Student: The target is an Activator of Hsp90 ATPase 1 family protein from Actinomycetes, possibly a single domain of it, and the binder is a 64-residue minibinder.

Target sequence: MGRTRDAGYQIGVSTTLDAPPEAVLGVLAGARGQECWLGEGARVDLEVGAVFSAADGSTGEVRGLGRGERIRVRRRRPDGRTTTQQVAVARRGARTVMVLHEEGLESPRERERRRAHWRGVAHRLVGLVEEAARTAAGAGG

Starting binder sequence: MEEDERKNLALIAALERIAEEVVAEGGDKDELFRRAGQAMAELDVKNPSDAAWARYGELASGLP

What is the site like?

Tutor: It lies mostly on the target's strands, with some loop and helix residues. It mixes small and hydrophobic side chains with many arginines and a few acidic residues. All the structures and binding outcomes here are computed estimates, and none has been measured.

Student: Would G37V, in helix 2, leave the binder holding the target any differently from the starting design?

Tutor: Yes, it is predicted to bind far more strongly. With Gly37 the binder cannot be placed reliably on the target, so there are no old contacts to compare. Val37 rests against target Val99. It probably supplies a hydrophobic contact, and replacing a flexible glycine may also steady the helix. This becomes the working design.

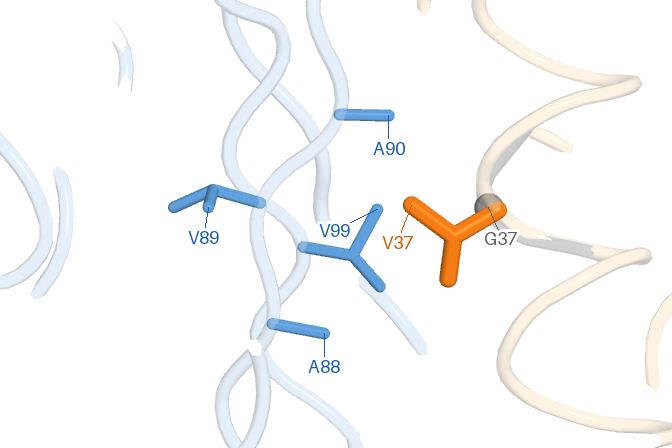
G37V with target Ala88, Val89, Ala90 and Val99, showing the old residue in gray, the new side chain in orange and the target's residues in blue. Only one of the repeated predictions is pictured each time, with dashes for its possible hydrogen bonds; the discussion ignores those that don't recur across predictions.

Student: What does F33W, also in helix 2, mean for target engagement?

Tutor: Essentially no change is predicted. Binder Phe33 already lies against target Arg70, Gln86, Ala88 and His101. Tryptophan keeps those neighbours and reaches target Val99, while the backbone of binder Val45 gains a hydrogen bond to target Ser14. The smaller ring seems to be enough, and Phe33 stays.

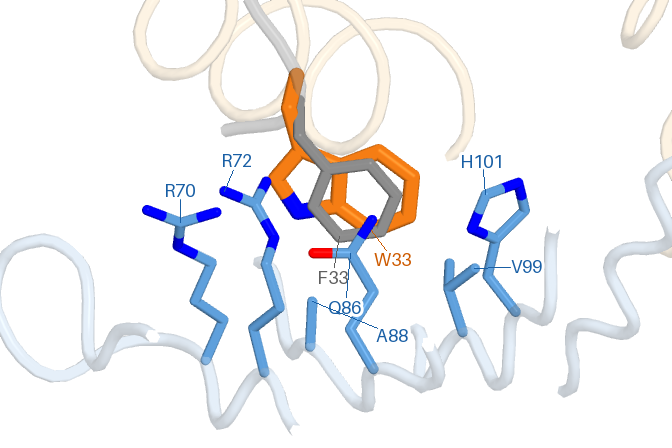
F33W with target Arg70, Gln86, Ala88, Val99 and His101.

Student: Is it true that D30Q in helix 2, together with W53Y in helix 3, leaves binding unaffected?

Tutor: No, predicted binding drops sharply. Binder Asp30 forms salt bridges with target Arg70 and Arg72, whereas neutral glutamine only touches and hydrogen-bonds to Arg70. Tyrosine keeps Trp53's hydrogen bond to the target Gly12 backbone, but leaves target Val99 and His101 for Gln10 and Ile11. Either loss could matter, and this design cannot separate them. Neither change is kept.

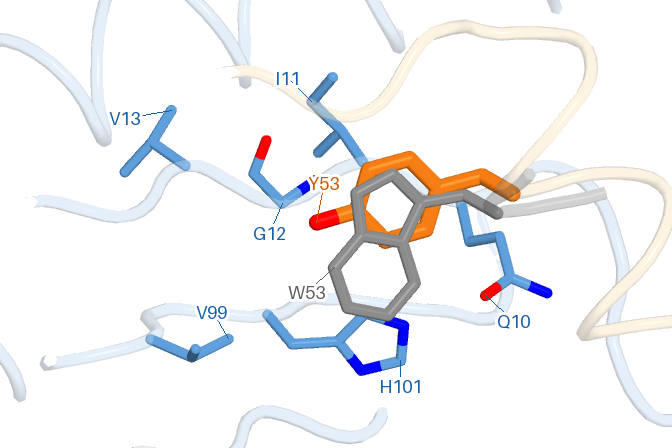
W53Y with target Gln10, Ile11, Gly12, Val99 and His101.

Student: Is A60K, in helix 3, a favourable change for binding?

Tutor: Yes, it is predicted to be favourable. Binder Ala60 has no lasting contact with the target, while the long, positive lysine reaches target Glu103 and forms a salt bridge. That pairing is the likely source of the gain, and Lys60 joins the working design.

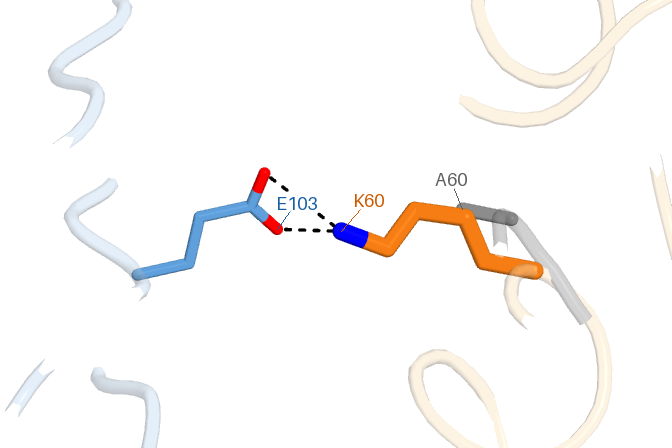
A60K with target Glu103.

Student: How does D50Q, in helix 3, change binding?

Tutor: It erodes predicted binding. Binder Asp50 forms a salt bridge with target Arg115, although it also sits near the like charge of target Glu112. Glutamine loses both and leans on target Arg111. The attraction apparently outweighs the repulsion, so Asp50 stays.

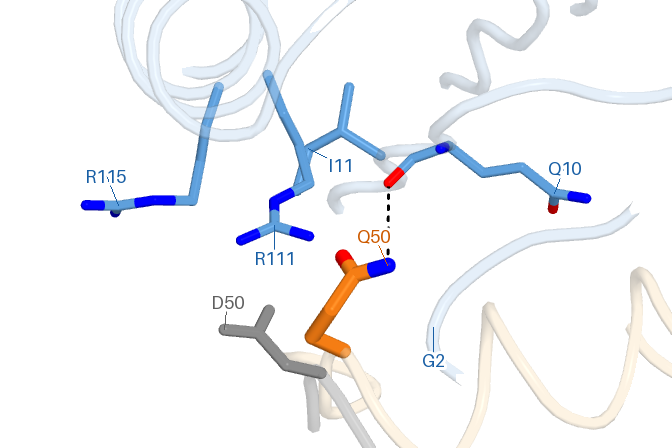
D50Q with target Gln10, Ile11, Arg111 and Arg115.

Student: Would a design with E31R, in helix 2, bind any differently from the working design?

Tutor: Yes, more weakly, by prediction. Binder Glu31 pairs with the opposite charge of target Arg67. Arginine cannot make that salt bridge and finds no other steady partner, which probably explains the drop. Glu31 is retained.

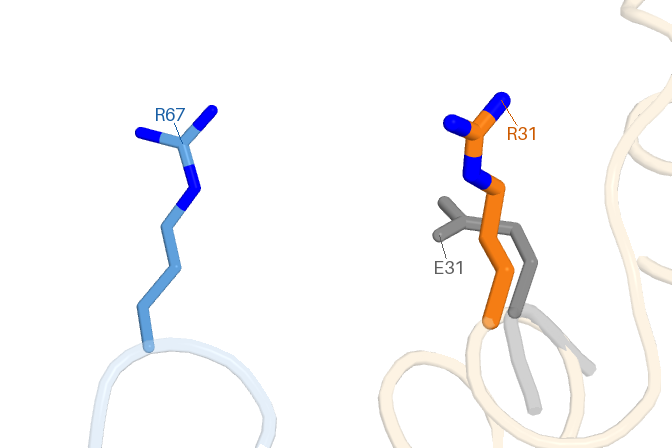
E31R with target Arg67.

Student: What is the consequence of K46Y, in the loop between helices 2 and 3?

Tutor: Weaker engagement is expected. Both residues hydrogen-bond to target Ser14 through their backbone. Tyrosine removes a positive charge near target Arg95 and adds contact with target Thr16. Both sound helpful, so the contacts do not explain the loss. Lys46 stays.

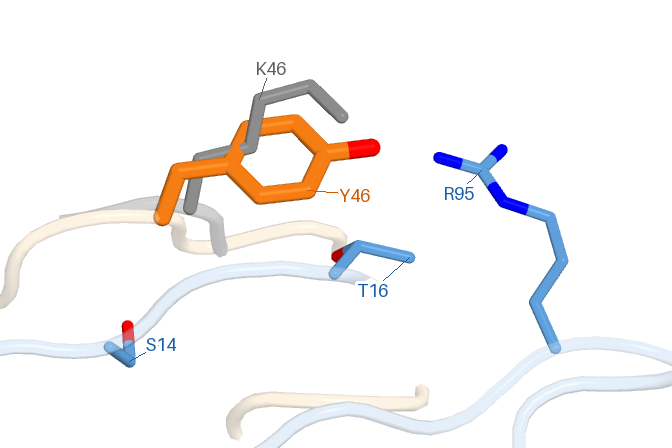
K46Y with target Ser14, Thr16 and Arg95.

Student: Does R34E, in helix 2, leave binding unaffected?

Tutor: No, modelled binding drops. Binder Arg34 lies against target Arg67 and Glu69, despite sharing Arg67's charge. Glutamate turns to target Arg70 and makes a salt bridge there. The new pairing may not repay the loss of the old contacts, and the working design keeps Arg34.

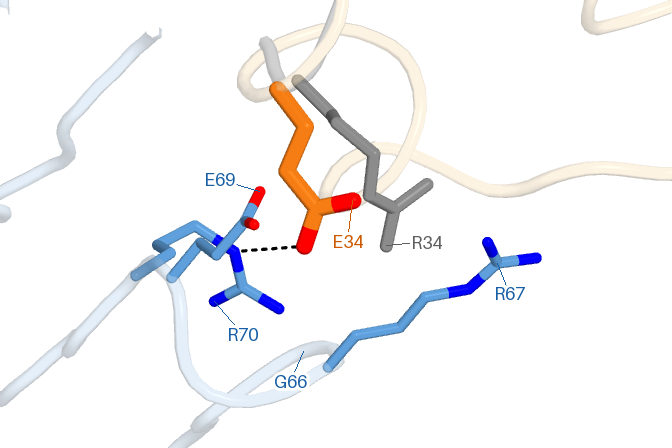
R34E with target Arg67, Glu69 and Arg70.

Student: Does G57H, in helix 3, count as a favourable change?

Tutor: No, the prediction is unfavourable. Binder Gly57 only grazes target Gln10, and histidine makes fuller contact with it. The ring may be crowding a place where the helix needs to sit close to the target. Gly57 remains.

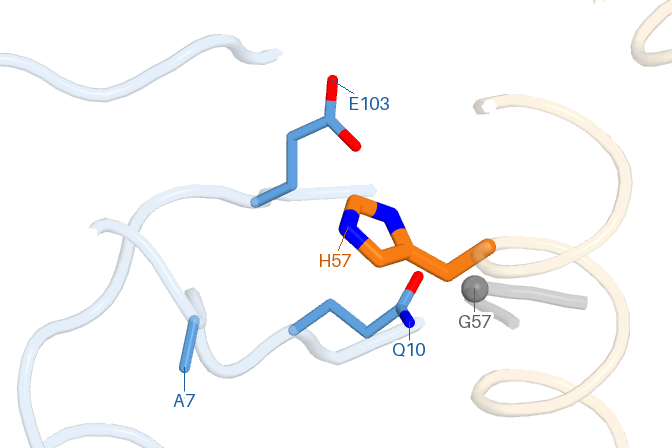
G57H with target Ala7, Gln10 and Glu103.

Student: What does W53D do to binding?

Tutor: It severely erodes predicted binding. Binder Trp53 covers target Gly12, Val99 and His101, with hydrogen bonds to target Gln10 and the Gly12 backbone. Aspartate merely touches Gln10. A glycine leaves room on the target's strand for a broad ring, and a short, charged side chain probably cannot fill it. Trp53 stays.

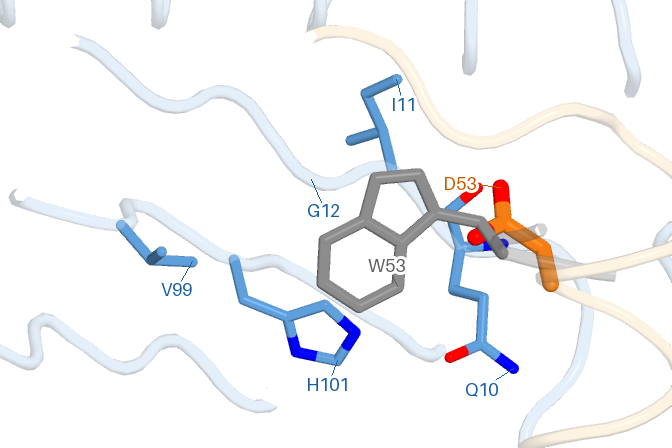
W53D with target Gln10, Gly12, Val99 and His101.

Student: Would K29R and M40I together, both in helix 2, make the binder hold on any differently?

Tutor: Yes, it is predicted to hold far more strongly. Binder Lys29 has no steady partner, but Arg29 forms a salt bridge with target Asp6. Binder Met40 only brushes target Val99, whereas the branched Ile40 sits against it. Elsewhere, binder Pro48 now meets target Ser14, and binder Asp50 meets target Arg111. Charge pairing and closer packing could each help, so neither change gets the credit alone. Both enter the working design.

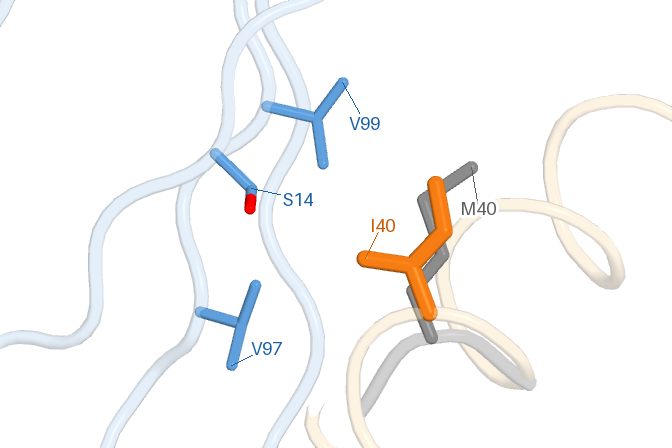
M40I with target Ser14, Val97 and Val99.

Student: What follows for engagement from E58K, in helix 3?

Tutor: Probably no change, according to the prediction. Neither glutamate nor lysine at binder position 58 keeps in contact with the target, which may be why reversing the charge matters so little. Glu58 is left in place.

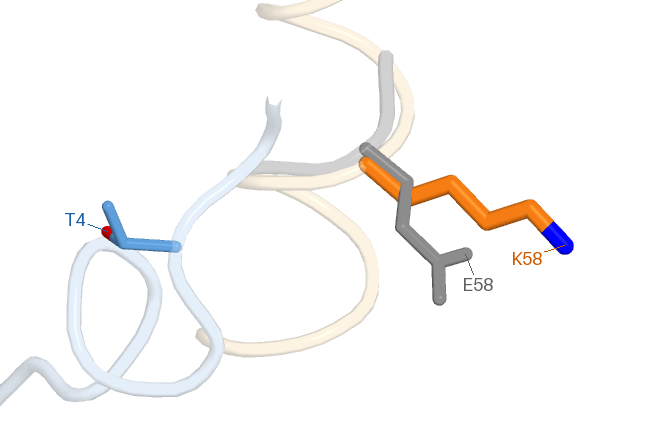
E58K with target Thr4.

Student: Is binding unaffected by A41W in helix 2 combined with K60E in helix 3?

Tutor: No, computed binding falls steeply. Binder Ala41 touches target Val97 and hydrogen-bonds through its backbone to target Arg92; tryptophan touches both but loses that bond. At binder position 60, glutamate gains a salt bridge with target Arg72, but faces target Glu103 with a like charge in place of an opposite one. The salt bridges from binder Arg29 and Glu31 also disappear. Bulk, repulsion or both may be responsible, and neither change is kept.

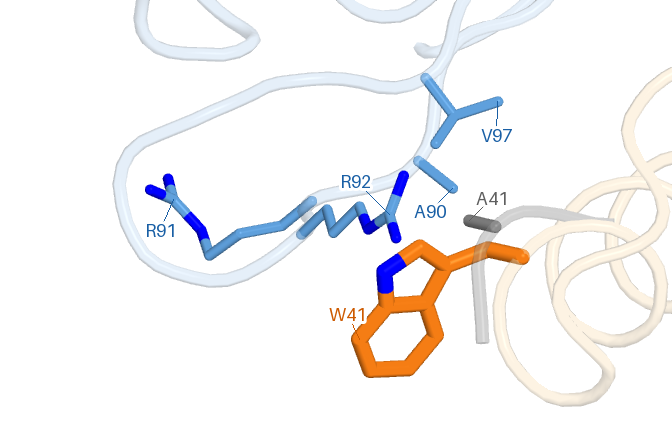
A41W with target Ala90, Arg91, Arg92 and Val97.

Student: Is K60H, on its own, favourable?

Tutor: No, it is predicted to be strongly unfavourable. Histidine is shorter than lysine and mostly uncharged, and the salt bridge with target Glu103 gives way to a glancing contact. Binder Pro48 and Asp50 also lose their packing against target Ser14 and Arg111, and binder Trp53 loses its backbone hydrogen bond to target Gln10. That suggests a wider shift in how the binder sits. Lys60 stays.

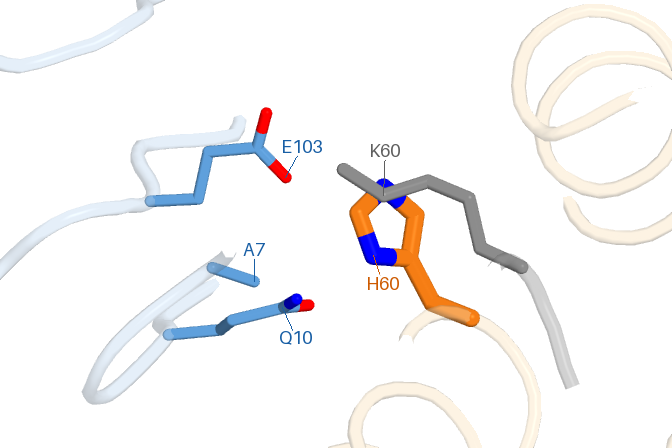
K60H with target Ala7, Gln10 and Glu103.

Student: How does R34I alter binding?

Tutor: It leaves predicted binding about as it is. Isoleucine keeps Arg34's contact with target Glu69 but loses both the packing and the like charge at target Arg67. Binder Ser61 gains a hydrogen bond to target Asp6, while binder Val45 and Lys46 lose theirs to target Ser14. Taken with R34E, this suggests that position 34 needs no positive charge, though contact with Glu69 may count. Arg34 is kept.

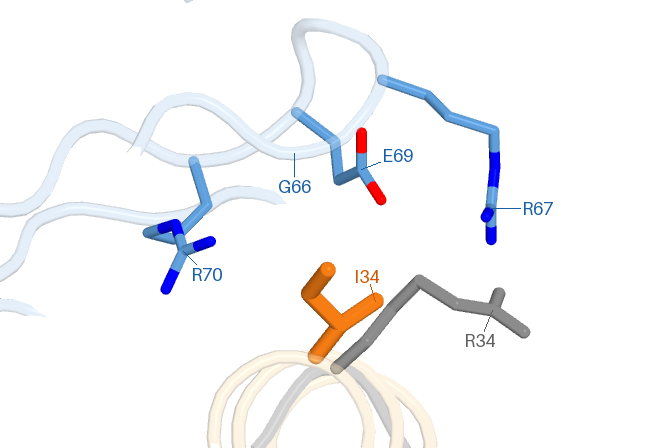
R34I with target Arg67, Glu69 and Arg70.

Student: Would A54R, in helix 3, make any difference to how the working design binds?

Tutor: No, essentially none is predicted. Binder Ala54 makes no sustained contact with the target, and neither does the much longer arginine. The position seems to contribute little to the interface, and Ala54 remains.

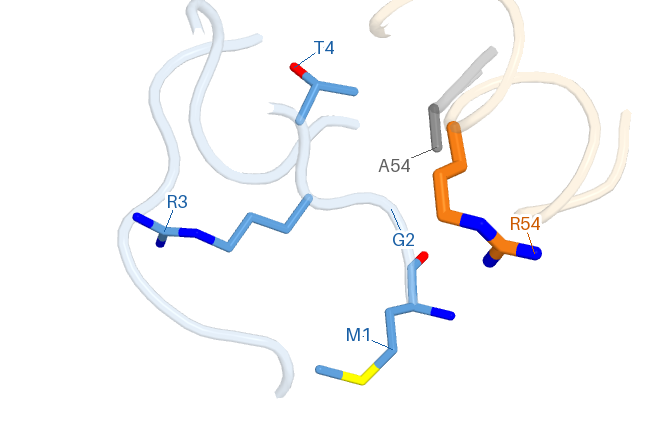
A54R with target Met1, Gly2, Arg3 and Thr4.

Student: What should I expect for engagement from G57T?

Tutor: Weaker engagement is predicted. Binder Gly57 lightly touches target Thr4 and Gln10. Threonine adds a hydrogen bond to Gln10, but binder Trp53 loses its own backbone bond to that residue, and binder Arg29 loses its salt bridge with target Asp6. As with histidine, a side chain here may disturb the fit more than it helps. Gly57 stays.

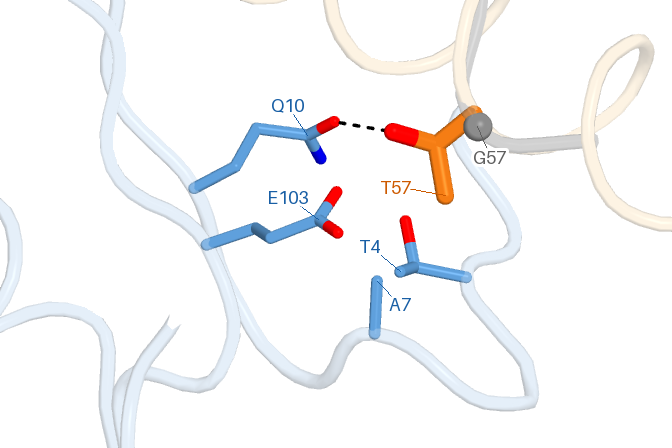
G57T with target Thr4, Ala7, Gln10 and Glu103.

Student: Is it true that K60S leaves binding unaffected?

Tutor: No, binding is expected to drop. The short, neutral serine loses the salt bridge with target Glu103 and finds no replacement. Binder Arg29, Arg34 and Val45 also lose contacts with target Asp6, Arg67 and Ser14, respectively. This again points to lysine's reach and charge, although the contacts do not settle why histidine costs more. The working design keeps Lys60.

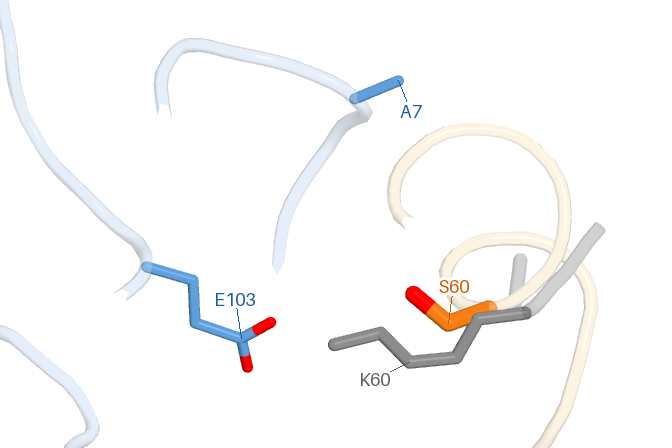
K60S with target Ala7 and Glu103.

Student: Which design comes out best overall?

Tutor: The one carrying K29R, G37V, M40I and A60K. It is predicted to bind far better than the starting design, and its interface is modelled with confidence.

Final binder sequence: MEEDERKNLALIAALERIAEEVVAEGGDRDELFRRAVQAIAELDVKNPSDAAWARYGELKSGLP

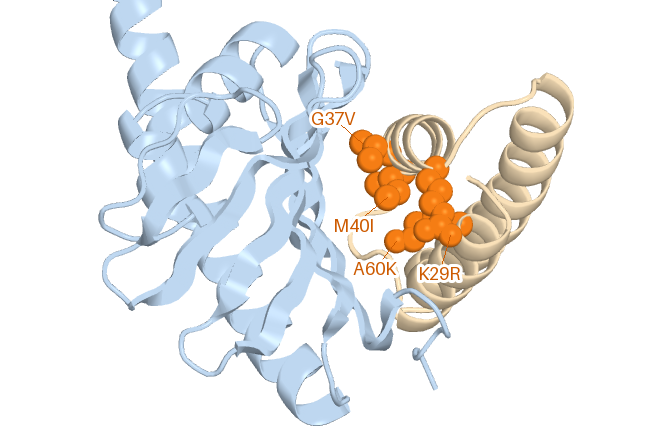
The whole final complex, with the target in pale blue, the binder in pale orange and the side chains that differ from the start as orange spheres.

Student: So what does this target want from a binder?

Tutor: The predictions favour a hydrophobic centre, built from helices 2 and 3, over target Ala88, Val99 and His101. On the binder, that means valine at 37, tryptophan at 53 lying across target Gly12, and an aromatic ring at 33, where phenylalanine suffices. Isoleucine at 40 joins this patch, though its benefit is seen only together with Arg29.

Around that centre, they favour complementary charges. Binder Asp30, Glu31 and Asp50 face the target's arginines, while binder Arg29 and Lys60 reach target Asp6 and Glu103. Single changes support Glu31, Asp50 and Lys60 directly; the case for Asp30 and Arg29 rests on paired changes. The binder's loop adds backbone hydrogen bonds to target Ser14, with lysine preferred to tyrosine at 46.

Binder positions 54 and 58 tolerate the changes tried, and 34 accepts isoleucine but fares worse with glutamate. The predictions argue against removing or reversing the paired charges, putting a small acidic residue at 53, or adding bulk at Gly57 and possibly Ala41. A new contact is not enough by itself, since several designs gain one and are still predicted to bind more weakly.